Side-chain replacements in a minibinder against a Mizugakiibacter anti-sigma factor antagonist

The target is an anti-sigma factor antagonist from Mizugakiibacter, or possibly one domain of it. Its site combines helical surfaces with neighboring loops and faces an 88-residue minibinder.

Target sequence: MALDIQTAADAQGRCRIVLRGMLDAGTSPRLDQELERVLRDGAPRALVFDLAGLEYVSSAGLRVLFKARRAMQQHGAPLLMVGPQPQVRKVFEIVRATPLDEIFASTEELDRYLDTIQRRMLDAGDEDD

Starting binder sequence: SMKEKIEAFVELMVFLAKDDASEVSEEEQREIQDDLFEILFEDFAKAYGINKEDAEEFKEEIRRKGEENPNFKKFADRFIEIIDKYMQ

Folding the sequences together gives this model.
């Protein structure tokens, strides 16, 4: 069972991880190791999973994704998802109990959200006031 | 409604209990399912602010689905323990 993982960081400290193929018990350790590397020296300002090419996710795969979400929440930074196929999206919708909408249908929607978040992060110390 | 959210959550966990079973040891599957439930339940409970009555309904639904689904039943007792620990 094949999984392709491509990781890129941008100049704004955001990290994008593109997943293609099958995320299951056989392949999730590779993603888990990649996430450990990404988070080793602190969380990126945002972590983006591009799921458009992800054809299947099992319990093992979901555990890795939601562990990453928990880690990002602990650092006060968003974990965002782009383009999950319908069956994967339904899983996230059932378990997405938080008020934040962190799933995007397209890169354009994600980019608009990230522009908004970047502005808020520049003003983060003042927004509570 | 809260009841509908609880039913959907538990139904998802029943569905997920069937995957990976032939690819990992039973001990590994146990760890995966326990970790996943704990993460998702804690997020759910924080977001909705579940009270003790909600927790009892959660456990009742887990027991009910365990009686209907042998693959899920083996995880049900631990999930109930996770809820009880959270509510303490």

The binder's first helix lies against target Leu62, Val91 and Ile94, the following loop meets target Ala25, Ser58 and Ser59, and the second helix runs past target Arg63, Phe66 and Arg70. All structures and effects on binding are computed, not measured. Each design makes one replacement in the running best, initially the starting binder, and is compared with it.

Leu36 to Phe makes predicted affinity fall sharply. The leucine, in the binder's second helix, packs against target Ser59 and Leu62. The variant cannot be placed on the target with confidence, so crowding by the rigid ring is only a possible explanation.

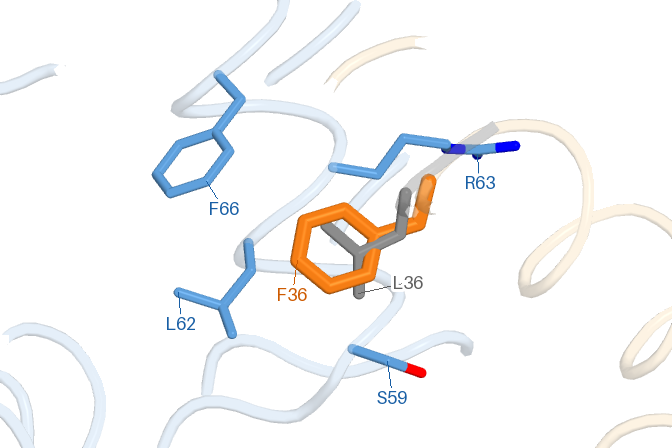
Leu36 to Phe near target Ser59, Leu62, Arg63 and Phe66, with the old side chain gray, the new one orange and target residues blue. These views use one predicted model apiece and draw its polar contacts as dashes; the text goes by what most predictions agree on, which may be fewer bonds.

With Phe15 to Glu, predicted affinity rises, and the replacement is carried forward. Neither side chain at this first-helix position touches the target consistently, and binder Asp19 stops packing against target Ser59. The contacts do not explain the gain.

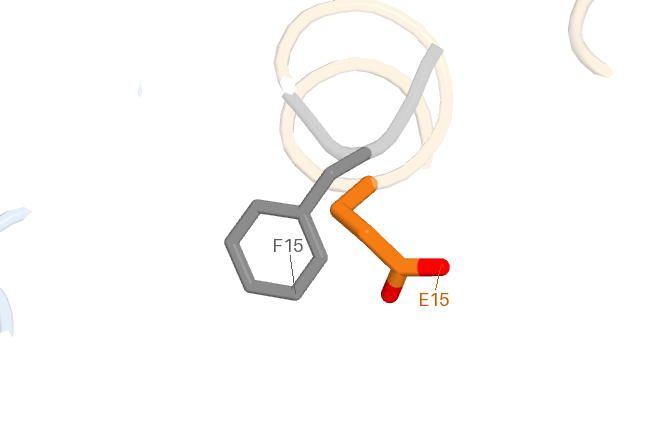
Phe15 to Glu, with no target residue close enough to draw.

The Leu36 to Tyr design is predicted to bind far worse. In the running best, leucine touches target Ser59, Leu62 and Arg63; tyrosine exchanges Arg63 for Phe66. Binder Leu16 loses its backbone hydrogen bond to target Ser59, and binder Asp19 its packing on target Ser58, suggesting that the ring disturbs its surroundings.

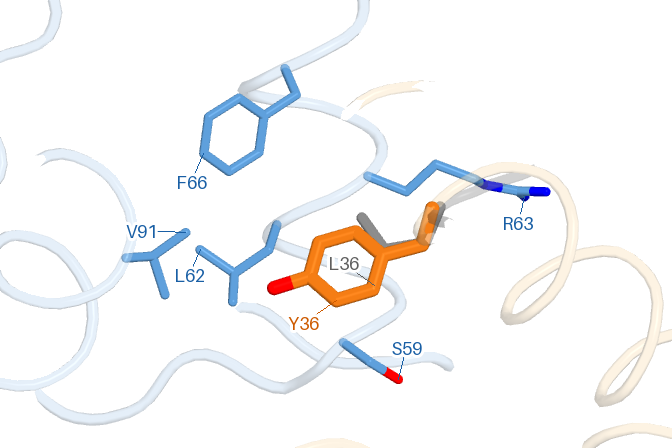
Leu36 to Tyr near target Ser59, Leu62, Arg63 and Phe66.

Leu36 to Arg also brings a large fall in predicted affinity. No reliable binding arrangement emerges. A long, positive side chain probably suits neither the nonpolar target Leu62 nor the like-charged target Arg63.

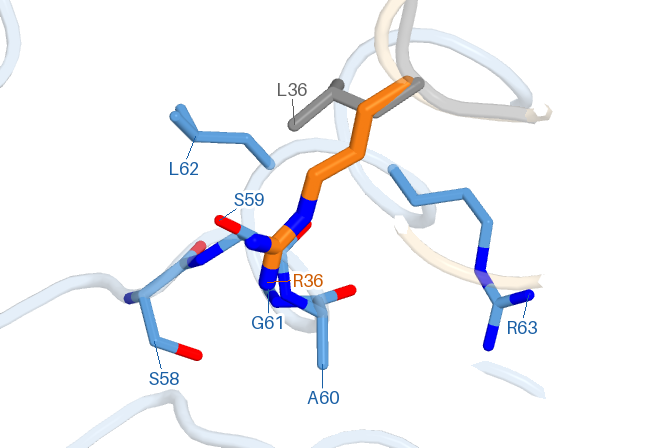
Leu36 to Arg, overlaid on the earlier design's pose, near target Ser59, Leu62 and Arg63.

Val24 to Arg leaves predicted affinity about the same. The valine, in the binder's loop, only grazes target Ala25. Arginine packs against that residue and hydrogen-bonds to its backbone, but with no evident benefit, so valine stays.

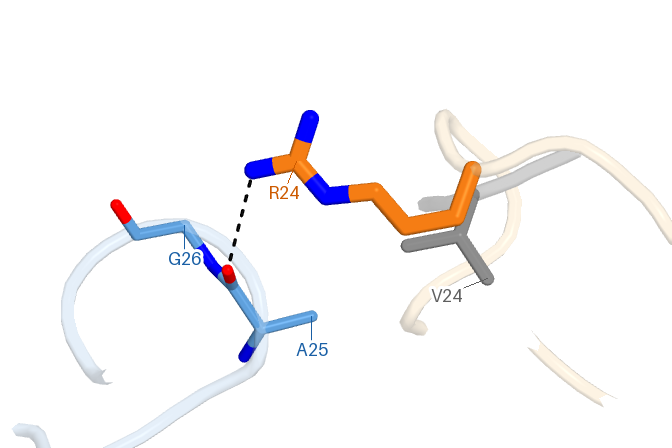
Val24 to Arg beside target Ala25 and Gly26.

Predicted affinity falls with Val24 to Phe. The ring makes fuller contact with target Ala25 than valine does, which does not account for the loss. As with arginine, extra contact from this position brings no advantage.

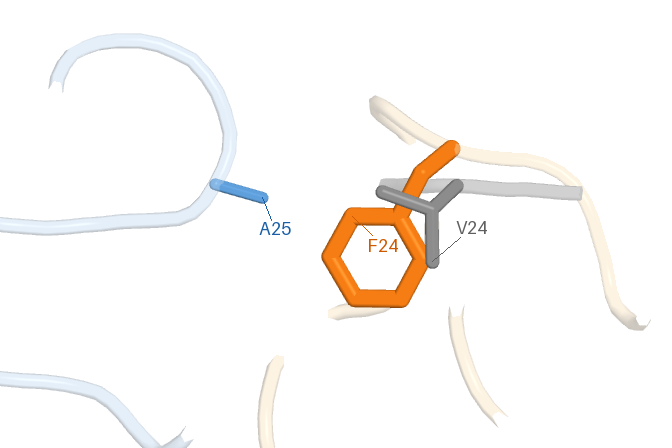
Val24 to Phe beside target Ala25.

Leu36 to Ser is predicted to bind much worse. Serine hydrogen-bonds to the backbone of target Ser59 but gives up target Leu62 and Arg63. Binder Leu16 gains packing on target Ser58 while losing its backbone hydrogen bond to Ser59. Since larger and smaller side chains both fare badly, this spot appears to need leucine's size and nonpolar shape.

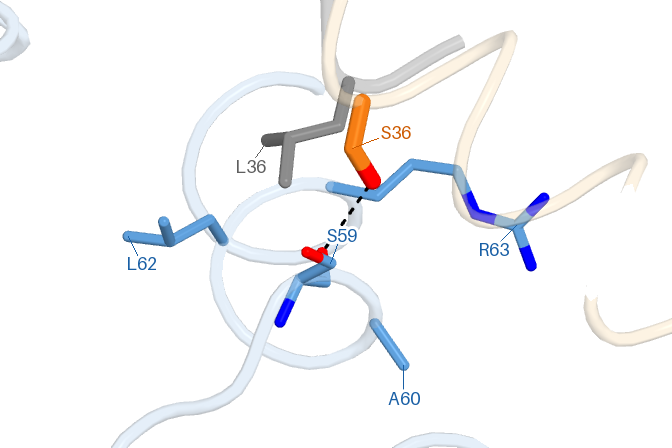
Leu36 to Ser near target Ser59, Ala60, Leu62 and Arg63.

Phe9 to Val lowers predicted affinity. From the first helix, phenylalanine packs against target Val95, whereas valine only brushes target Ile94 and Val95. Binder Leu16 also trades its backbone hydrogen bond with target Ser59 for packing. Valine is probably too short to cover this hydrophobic patch.

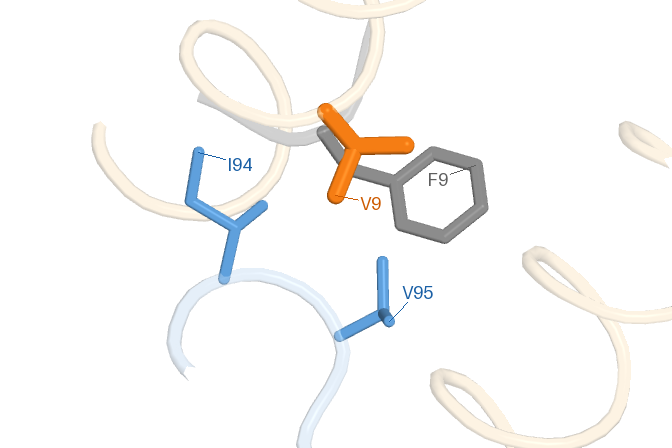
Phe9 to Val facing target Ile94 and Val95.

Asp20 to Glu has little effect on predicted affinity. The loop aspartate hydrogen-bonds to target Ser58 and the backbone of target Ala60, while the longer glutamate holds no consistent contact. Those bonds may therefore contribute little on balance, and aspartate is retained.

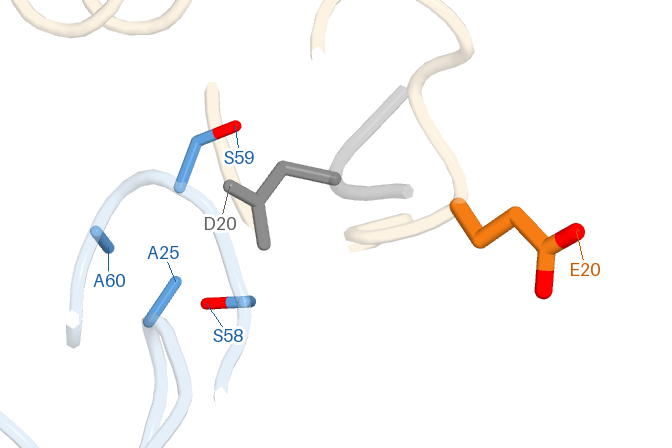
Asp20 to Glu near target Ala25, Ser58, Ser59 and Ala60.

For Gln33 to Met, predicted affinity is essentially unchanged. The second-helix glutamine hydrogen-bonds to target Ser59, which methionine scarcely reaches. A hydrogen bond appears elsewhere, between binder Tyr48 and target Arg96. The glutamine's bond seems dispensable, though the replacement is not kept.

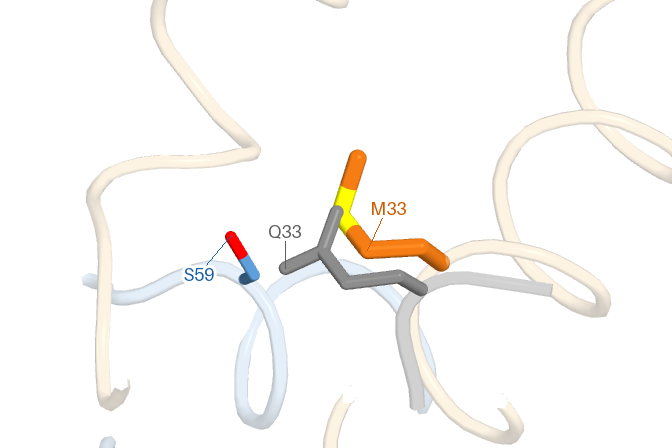
Gln33 to Met beside target Ser59.

Glu23 to Leu is predicted to bind better, and this design becomes the running best. The loop glutamate sits close to target Asp24, another negative charge. Leucine instead packs against target Asp24 and Ala25, while binder Asp19 gains a hydrogen bond to target Tyr56 and packing on target Ser59. Relief of repulsion and added packing plausibly both contribute.

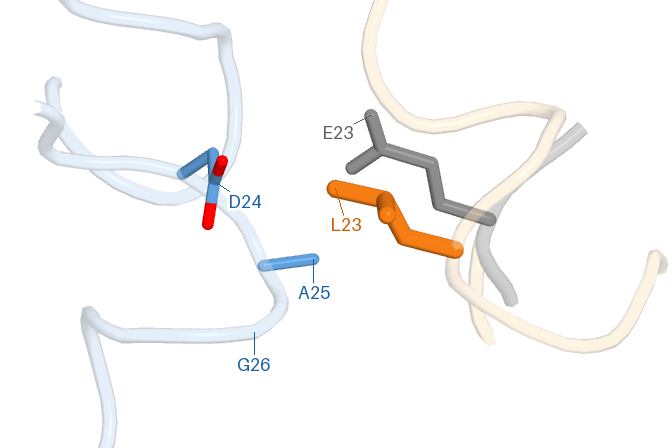
Glu23 to Leu near target Asp24, Ala25 and Gly26.

With Asp19 to Arg, the binder is predicted to bind worse. The loop aspartate hydrogen-bonds to target Tyr56 and to both the side chain and backbone of target Ser59. Arginine contacts target Tyr56, Val57 and Ser58 but leaves Ser59, and binder Leu40 loses contact with target Val91. The long side chain apparently cannot reproduce the short-range bonds to Ser59.

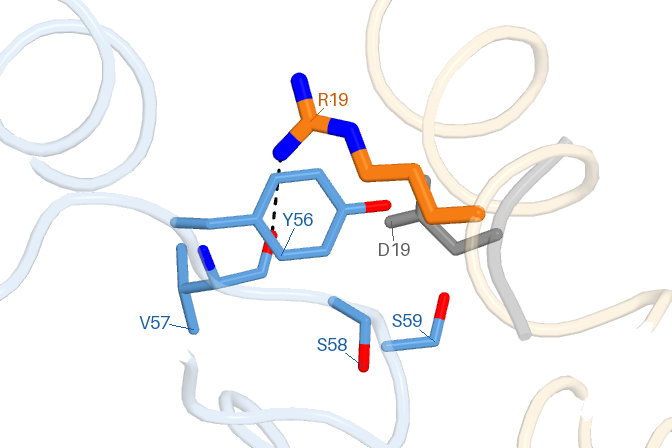
Asp19 to Arg near target Tyr56, Val57, Ser58 and Ser59.

Asp43 to Phe raises predicted affinity and joins Glu15 and Leu23 in the running best. The second-helix aspartate forms salt bridges with target Arg69 and Arg70. Phenylalanine packs against both arginines and also target Phe66, Val95 and Ala97. Covering this largely nonpolar surface seems to be worth more than the charge pairs, which must compete with water.

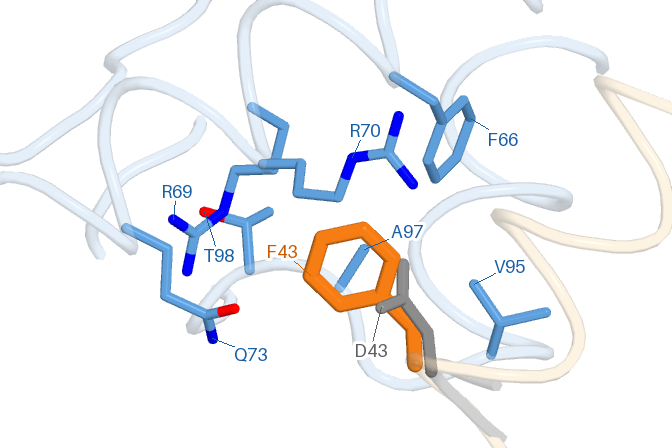
Asp43 to Phe among target Phe66, Arg69, Arg70, Val95 and Ala97.

Asp20 to Glu, now in the updated running best, leaves predicted affinity roughly level. This time glutamate keeps the aspartate's hydrogen bonds to target Ser58 and the backbones of target Ala25 and Ala60. It also packs against Ser58, a contact that binder Asp19 loses. Either acid appears acceptable, and aspartate remains.

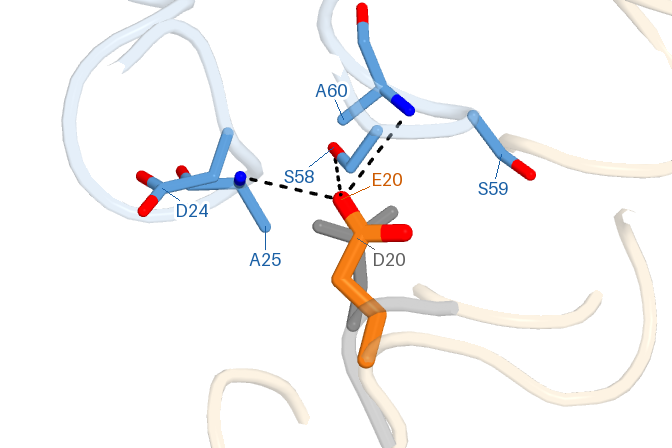
Asp20 to Glu near target Asp24, Ala25, Ser58 and Ala60.

Leu40 to Met is predicted to bind about equally well and is not adopted. Both second-helix side chains pack against target Phe66, Val91 and Val95, consistent with their similar size and hydrophobicity. Binder Leu36 gains contact with target Phe66, and binder Phe44 a backbone-to-backbone hydrogen bond with target Val95, without evident benefit.

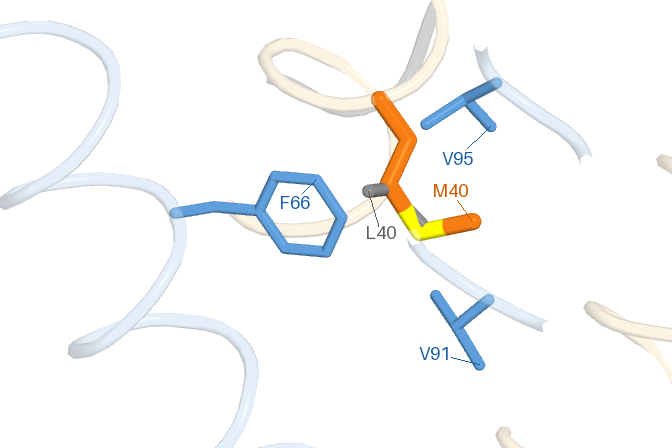
Leu40 to Met against target Phe66, Val91 and Val95.

Little happens to predicted affinity with Tyr48 to Phe. Either ring packs against target Arg96 from the second helix, so the hydroxyl seems unnecessary. Tyrosine stays.

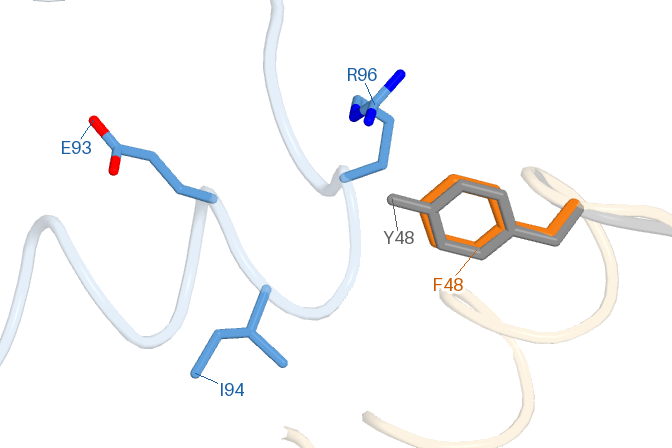
Tyr48 to Phe near target Glu93, Ile94 and Arg96.

Asp19 to Ser holds predicted affinity about steady and is not carried forward. Serine no longer packs against target Ser58 but keeps the hydrogen bonds to target Ser59. Binder Asp20 gains a bond to that residue's backbone as binder Leu16 loses its own bond to Ser59. Alongside the arginine result, this suggests that a short hydrogen-bonding group matters more than negative charge.

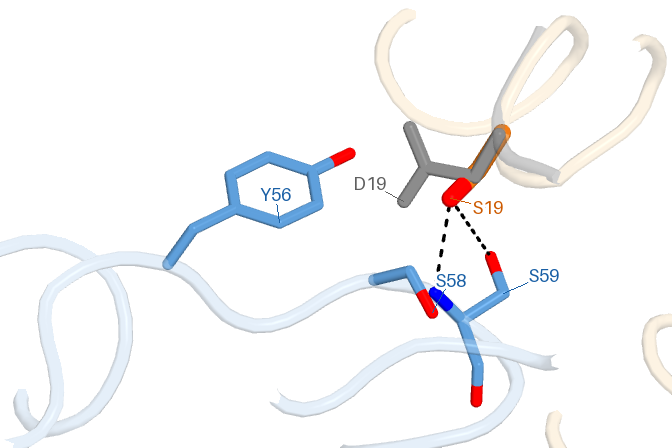
Asp19 to Ser near target Tyr56, Ser58 and Ser59.

Asp20 to Tyr causes a steep fall in predicted affinity. The aspartate nestles among target Ala25, Ser58 and Ala60, whereas the variant has no dependable placement on the target. Because glutamate is tolerated even without these contacts, the ring's bulk is a likelier cause than lost hydrogen bonds.

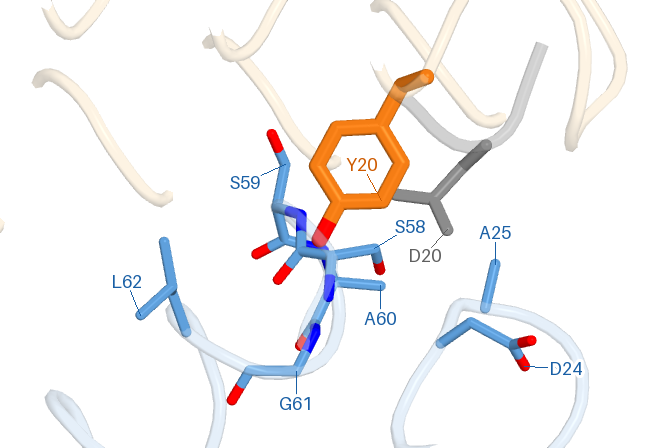
Asp20 to Tyr, overlaid on the earlier design's pose, near target Ala25, Ser58, Ser59 and Ala60.

Tyr48 to Pro produces no clear change in predicted affinity and is not kept. Proline has little of tyrosine's contact with target Arg96, and binder Ala47 stops packing there too. New hydrogen bonds, from the backbones of binder Phe44 and Ala47 to target Arg96 and from the Phe44 backbone to target Val95, may compensate.

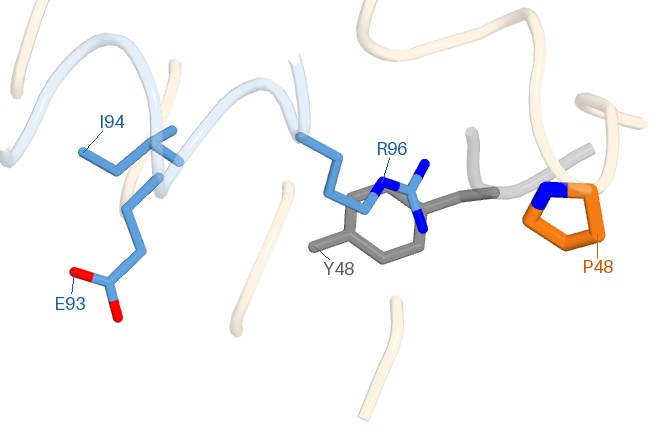
Tyr48 to Pro near target Glu93, Ile94 and Arg96.

The best design overall carries Phe15 to Glu, Glu23 to Leu and Asp43 to Phe. It is predicted to bind far better than the starting binder, and its interface is modelled with confidence.

Final binder sequence: SMKEKIEAFVELMVELAKDDASLVSEEEQREIQDDLFEILFEFFAKAYGINKEDAEEFKEEIRRKGEENPNFKKFADRFIEIIDKYMQ

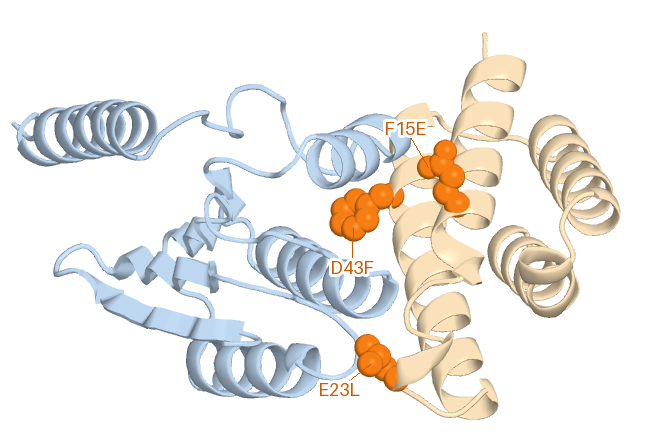
The final complex, with the target pale blue, the binder pale orange and the side chains that differ from the start as orange spheres.

Against this target, the predictions favor well-fitted hydrophobic side chains on the binder's helices. Position 36 is especially sensitive, preferring leucine against target Ser59 and Leu62 over aromatic, positive or small polar residues. Position 43 favors phenylalanine over aspartate, despite the neighboring target Arg69 and Arg70. Position 9 prefers phenylalanine to valine against target Ile94 and Val95, and position 40 accepts leucine or methionine against target Phe66, Val91 and Val95. Binder Leu12, Leu16, Ile32 and Ile39 add packing, and binder Asp35 and Glu42 pair with target Arg63 and Arg70, though none of these is varied.

In the binder's loop, the predictions favor a short hydrogen-bonding residue at 19 for target Ser59, aspartate or glutamate at 20, and leucine rather than a negative charge at 23, beside target Asp24. They disfavor arginine at 19, tyrosine at 20 and phenylalanine at 24. Positions 33 and 48 tolerate the replacements tried, and glutamate is favored over phenylalanine at 15 for reasons the contacts do not reveal.